Engineer: The target is a DUF1311 domain-containing protein from Hyphomicrobiales: MRKIARLITPLLLVPLFLGAPTRPAKAQADFDCKAPQTQMAMNVCAGEDYQAADEELNAVWSDLRDARRDSSTWQAILDAQRLWIPFRDAHCNAEAALYEGGSIQPLIRFSCLAHTTRQRTAQLRDLLMQP

The starting binder is a nanobody: QVQLVESGGGSVQAGGSLRLSCAASGRTSSIKIMAWFRQAPGKERENVAVIILIYSTKYYAESVKGRFTISRDNAKNTVYLQMNSLKPEDTAVYYCAAGTSLYGNPLAPEQFDYWGQGTQVTVSS

Where do they meet?

Analyst: The site includes target loop residues D32, K34 to T38, G102 and S103, and helical residues such as Q39, M42, E95, Y99, I104, L107, S111, C112 and H115. The nanobody reaches it mainly through CDR2, CDR3 and nearby framework. Numbering runs sequentially along each chain, without an antibody scheme. All structures and binding effects here are computed predictions, not experimental measurements.

Engineer: The first step is K32R/L102W. Binder K32 in CDR1 rests against target Y99, and L102 in CDR3 against Y99 and I104. What happens?

Analyst: Predicted affinity falls sharply, so the starting design remains the parent sequence, on which the next step builds. No reliable binding pose emerges. Larger side chains might crowd Y99, but either substitution could be responsible.

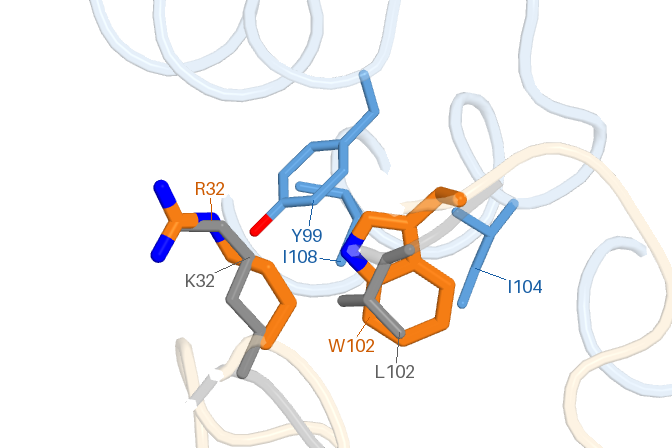
Binder L102W and K32R near target Y99, I104 and I108, with old side chains gray, new ones orange and target residues blue. Throughout, dashed lines are the polar contacts of just the one model drawn; only those that persist from model to model count as bonds in the text.

Engineer: What about Y59F/P106V? Y59 in CDR2 lies against target P36, M42 and L107, and P106 in CDR3 against target M42 and I104.

Analyst: It comes out far behind in the prediction, with no dependable placement. Losing the tyrosine hydroxyl may matter, as may losing proline's restraint on the loop.

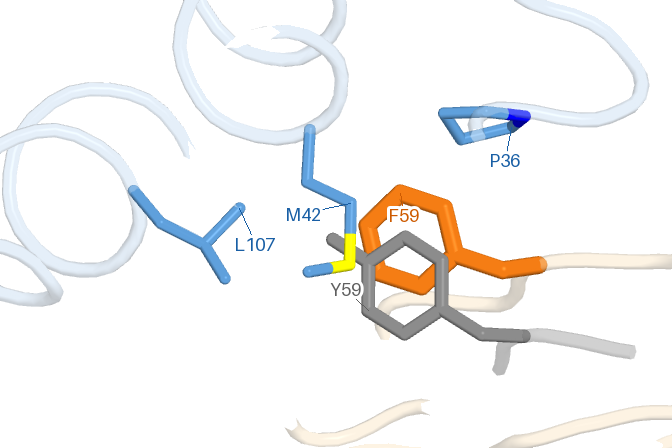
Binder Y59F beside target P36, M42 and L107.

Engineer: Y59V/Y103D changes the same tyrosine along with CDR3's Y103, which grazes target G102, S103 and I104. How does it fare?

Analyst: It is predicted to bind much worse, and its contacts are uncertain. Valine may be too short to cover the nonpolar patch under Y59, though the aspartate's effect cannot be separated out.

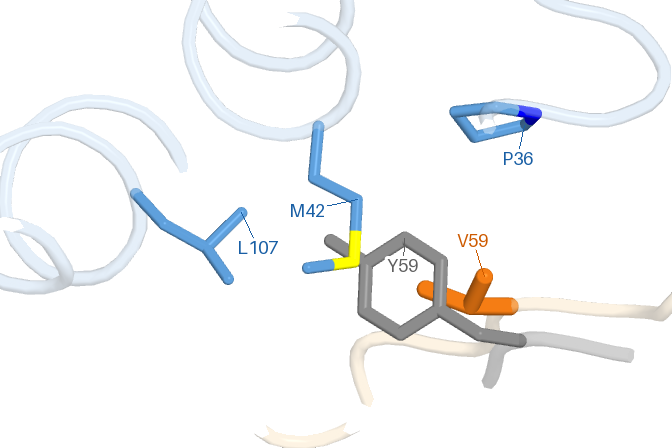
Binder Y59V with target P36, M42 and L107.

Engineer: Y55K/Y59H pairs position 59 with another CDR2 tyrosine. Y55 hydrogen-bonds to target E95 and nestles against E95, S111, C112 and H115.

Analyst: Predicted affinity drops steeply, and no convincing complex forms. Lysine could in principle pair with E95, but it lacks a broad ring, and histidine is smaller and more polar than Y59. Both patches may lose packing.

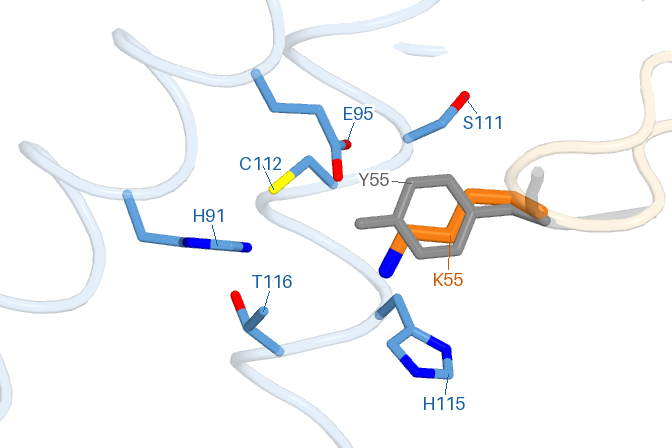
Binder Y55K, laid onto the parent's pose, among target H91, E95, S111, C112, H115 and T116.

Engineer: And I52L/Y59G? Besides the ring over target M42, it changes I52 in CDR2, which lightly brushes target I104, L107 and I108.

Analyst: The prediction puts it far behind, without a trustworthy pose. Glycine removes the whole side chain and loosens the backbone, a plausible cost, although I52L may contribute.

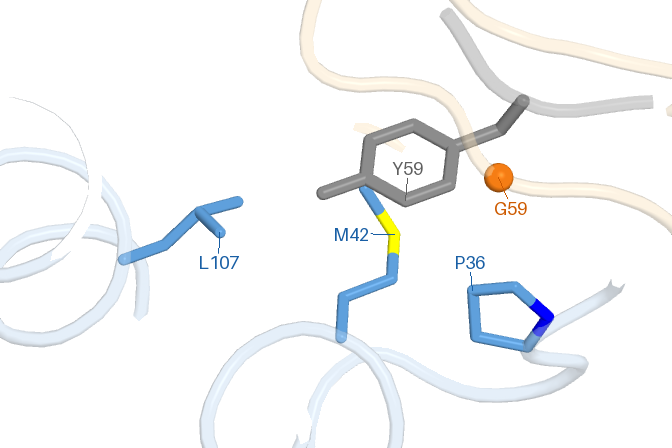
Binder Y59G facing target P36, M42 and L107.

Engineer: Y55F/Y59Q alters both the tyrosine at target E95 and the one at target M42. What follows?

Analyst: A large fall in predicted affinity, with the pose unresolved. Phenylalanine has no hydroxyl to offer E95, and glutamine puts a polar amide where a ring met nonpolar residues. Either could explain it.

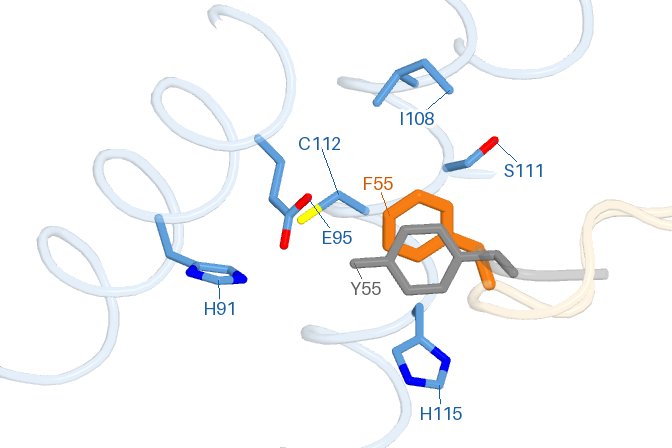
Binder Y55F among target H91, E95, I108, S111, C112 and H115.

Engineer: L102I/G104L is within CDR3. L102 contacts target Y99 and I104, while G104 skims target Q39, S103 and I104.

Analyst: This variant is predicted to bind worse. Binder I102 keeps both contacts, but L104 only grazes Q39, and binder N105 loses its backbone hydrogen bond to Q39. Bulk in place of glycine may shift the loop.

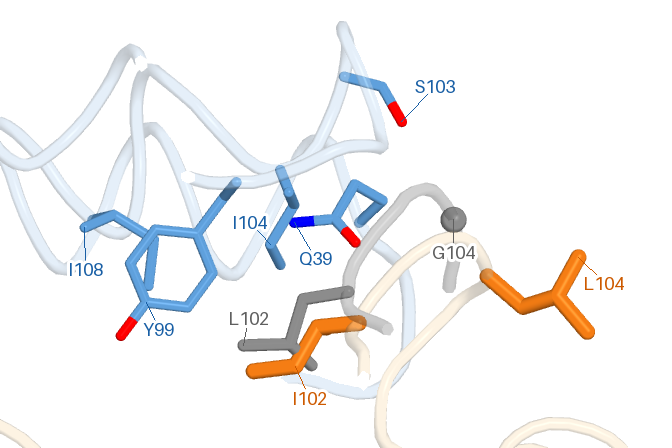
Binder L102I and G104L near target Q39, Y99, S103, I104 and I108.

Engineer: How about Y55I/N105H? The parent sequence has Y55 bonded to target E95, and the backbone of CDR3's N105 bonded to target Q39.

Analyst: Predicted affinity falls a long way. With no credible pose, contacts cannot explain why. Isoleucine lacks both ring and hydroxyl, and histidine might disturb CDR3.

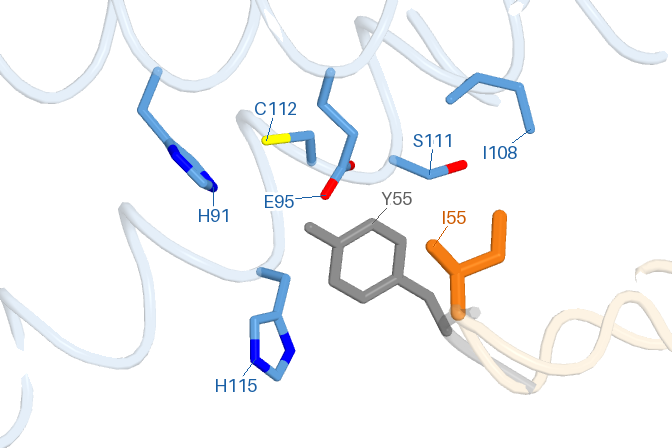
Binder Y55I, laid onto the parent's pose, with target H91, E95, I108, S111, C112 and H115.

Engineer: Next is Y103S/D113N, both in CDR3. Y103 makes only glancing contact with target G102, S103 and I104, and D113 has no steady partner.

Analyst: Predicted affinity rises, and this becomes the parent sequence. Binder S103 forms backbone-to-backbone hydrogen bonds with target S103 and I104, and binder N105 gains one to the backbone of target Q37. A small side chain probably lets the main chains approach. N113 still has no steady contact, though an indirect contribution is possible.

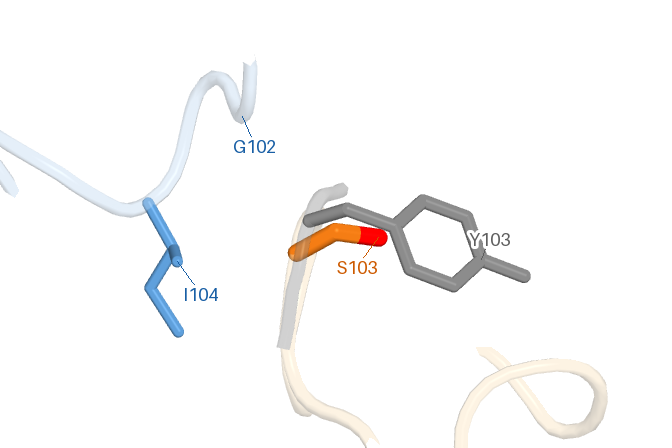
Binder Y103S beside target G102 and I104.

Engineer: In I31L/L107M, CDR1's I31 has no lasting target contact, while binder L107 in CDR3 sits against target Q37 and M42. What changes?

Analyst: The pair comes out ahead in the prediction and is carried forward. M107 keeps the same partners, binder N105 gains packing on M42, and binder I54 loses its packing on target E95. Flexible methionine may settle CDR3 more snugly, but neither substitution appears alone.

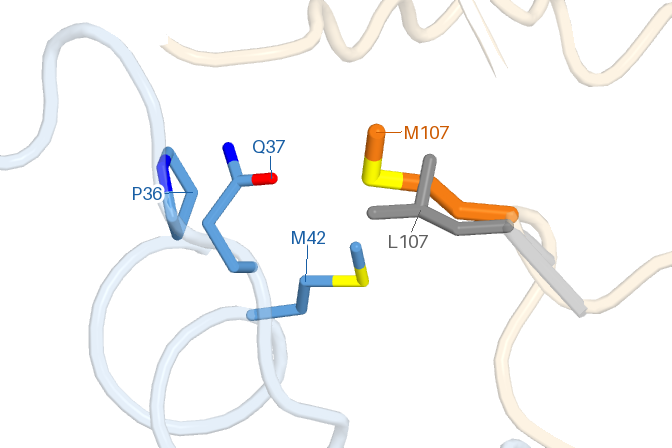
Binder L107M with target P36, Q37 and M42.

Engineer: What of S29F/T57K? S29 in CDR1 makes no consistent contact, and T57 in CDR2 just reaches target S111.

Analyst: Predicted affinity is about the same, so neither is kept. K57 packs against S111, and binder I54 regains its packing on target E95. Added contacts evidently need not add up to a predicted benefit.

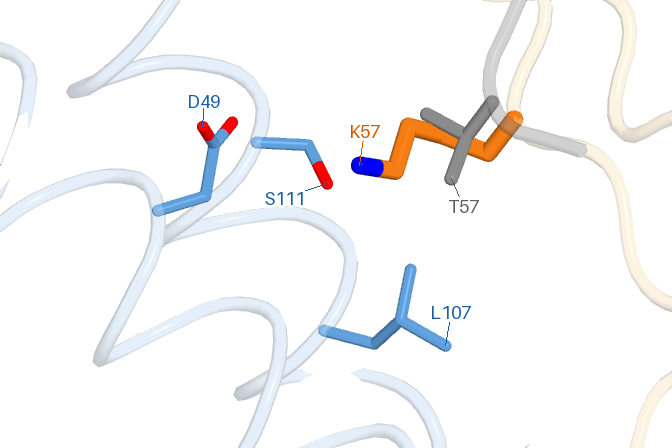
Binder T57K near target D49, L107 and S111.

Engineer: Then I54R/S101K. I54 in CDR2 is in faint contact with target E95, and S101 in CDR3 has no regular partner.

Analyst: It is predicted to bind worse and is dropped. R54 forms a salt bridge with E95, and binder P106 gains contact with target I104. However, binder S103 loses its backbone bonds, and framework E62 leaves target Q37. K101, itself without steady contact, may unsettle CDR3.

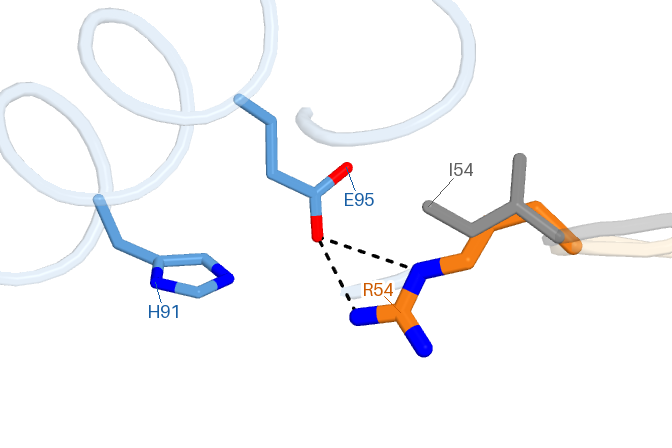
Binder I54R beside target H91 and E95.

Engineer: I54R/A108L combines that substitution near target E95 with one at CDR3's A108, which has no stable contact. How does it compare with the parent sequence?

Analyst: It comes out ahead in the prediction, and both substitutions stay. The salt bridge forms with the CDR3 backbone bonds intact, while L108 has no steady partner. That suggests S101K was the earlier liability and the charge pair is useful, although A108L could help indirectly.

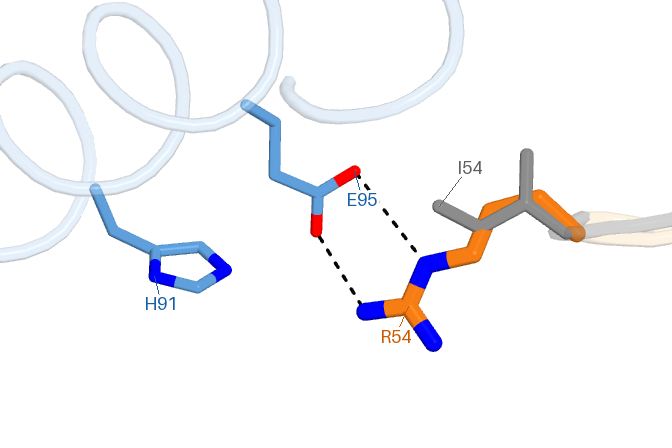
Binder I54R with target H91 and E95.

Engineer: R54I/Y55H changes both residues bonded to target E95, including the ring against target S111, C112 and H115.

Analyst: Predicted affinity falls heavily. I54 touches E95 without a salt bridge. H55 keeps the hydrogen bond and most packing but loses S111, while binder P106 gains target I104. The missing charge and smaller ring may both cost something.

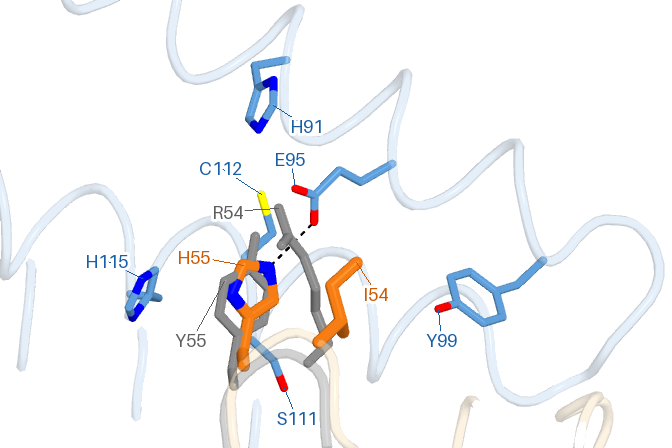
Binder Y55H and R54I among target H91, E95, Y99, S111, C112 and H115.

Engineer: And Y59M/S103E? Y59 covers target P36, M42 and L107, and binder S103 pairs with the backbone of target S103 and I104.

Analyst: It is predicted to bind far worse and cannot be placed reliably. Methionine may be a poor stand-in for a flat ring, or glutamate may obstruct the close backbone approach.

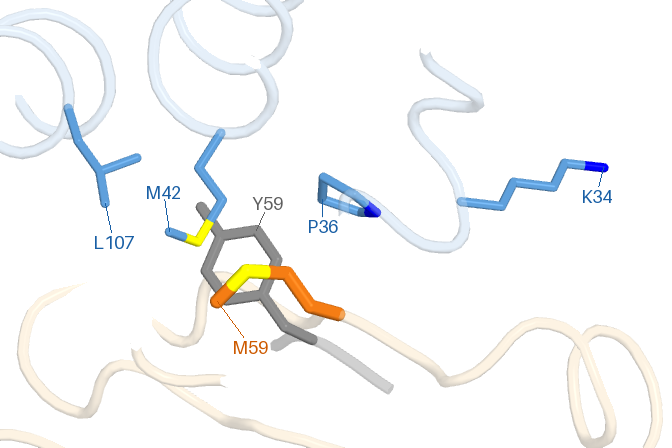
Binder Y59M near target K34, P36, M42 and L107.

Engineer: Consider G104S/N105K. G104 brushes target Q39, S103 and I104. N105 hydrogen-bonds with target Q37 and Q39 and leans on M42.

Analyst: That lands far behind in the prediction. Binder S104 grazes target Q39 and S103, but K105 holds no steady contact. Binder S103 also loses its backbone bonds, and M107 loses target Q37, suggesting that this whole stretch of CDR3 shifts.

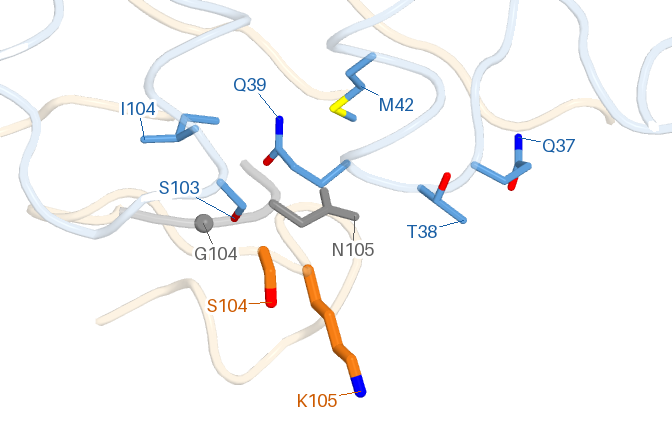
Binder N105K and G104S with target Q37, T38, Q39, M42, S103 and I104.

Engineer: L102Y/G104D changes that lightly touching glycine and L102, which in the current parent sequence rests on target I104. What is the result?

Analyst: Predicted affinity falls greatly. Y102 contacts target Y99, I104 and I108, and D104 hydrogen-bonds to target S103. Elsewhere, binder T57 gains a bond to target S111, but Y55 trades packing on target E95 for I108, and K65 and M107 lose target K34 and Q37, respectively. Accommodating the larger residues may distort the wider fit.

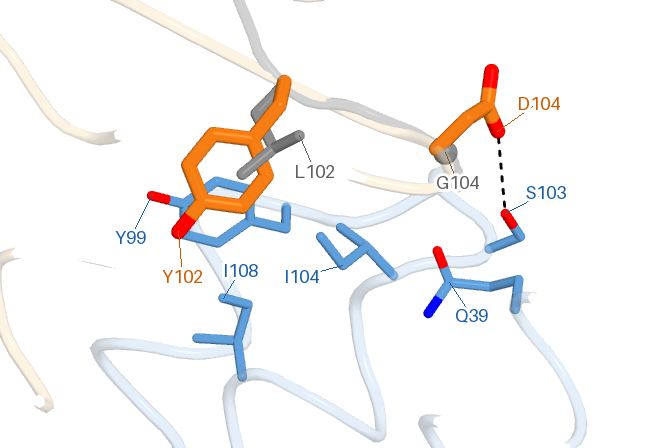
Binder L102Y and G104D near target Q39, Y99, S103, I104 and I108.

Engineer: What does L102Q/G104N do at those same positions beside target I104?

Analyst: It is predicted to bind much worse. Q102 moves from target I104 to Y99, N104 bonds to target S103, and binder P106 picks up I104. The new bond probably cannot repay the loss of leucine's nonpolar contact or glycine's compactness and backbone freedom.

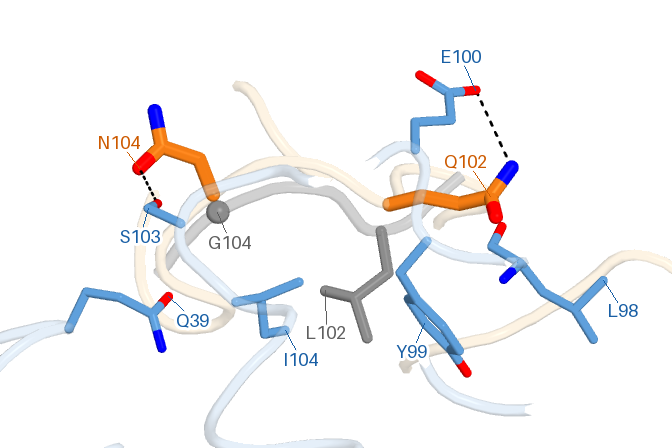
Binder L102Q and G104N among target Q39, L98, Y99, E100, S103 and I104.

Engineer: Which design is best overall?

Analyst: The one carrying I31L/I54R/Y103S/L107M/A108L/D113N. It is predicted to bind far better than the start, with a confidently modelled interface. Its sequence is: QVQLVESGGGSVQAGGSLRLSCAASGRTSSLKIMAWFRQAPGKERENVAVIILRYSTKYYAESVKGRFTISRDNAKNTVYLQMNSLKPEDTAVYYCAAGTSLSGNPMLPEQFNYWGQGTQVTVSS

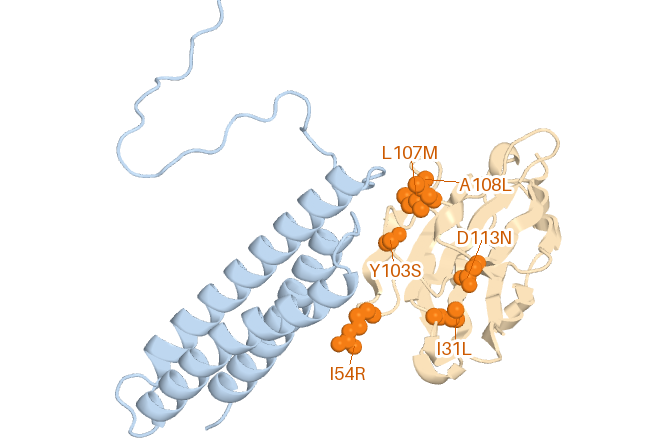
The final complex, with the target pale blue, the binder pale orange and side chains that differ from the start as orange spheres.

Engineer: So what does this target want from a binder?

Analyst: In CDR2, the predictions favor arginine at 54 to pair with target E95, tyrosine at 55 to bond to E95 and cover S111, C112 and H115, and tyrosine at 59 over target P36, M42 and L107. The framework adds Y60 and E62 at target Q37, and a salt bridge from K65 to target D32, though no step varies these.

In CDR3, they favor a close backbone fit: leucine at 102 against target I104, a small serine at 103 for main-chain pairing, glycine at 104, and asparagine at 105 to bond with target Q37 and Q39. Proline at 106 and methionine at 107 supply nonpolar packing around target M42.

They disfavor every variant that replaces binder Y55, Y59, L102, G104, N105 or P106, as well as those with an acid at 103 or lysine at 101. Because substitutions come in pairs, each individual preference is an inference. Overall, the predictions argue against gaining a side-chain contact at the expense of the tyrosine packing or the CDR3 backbone hydrogen bonds.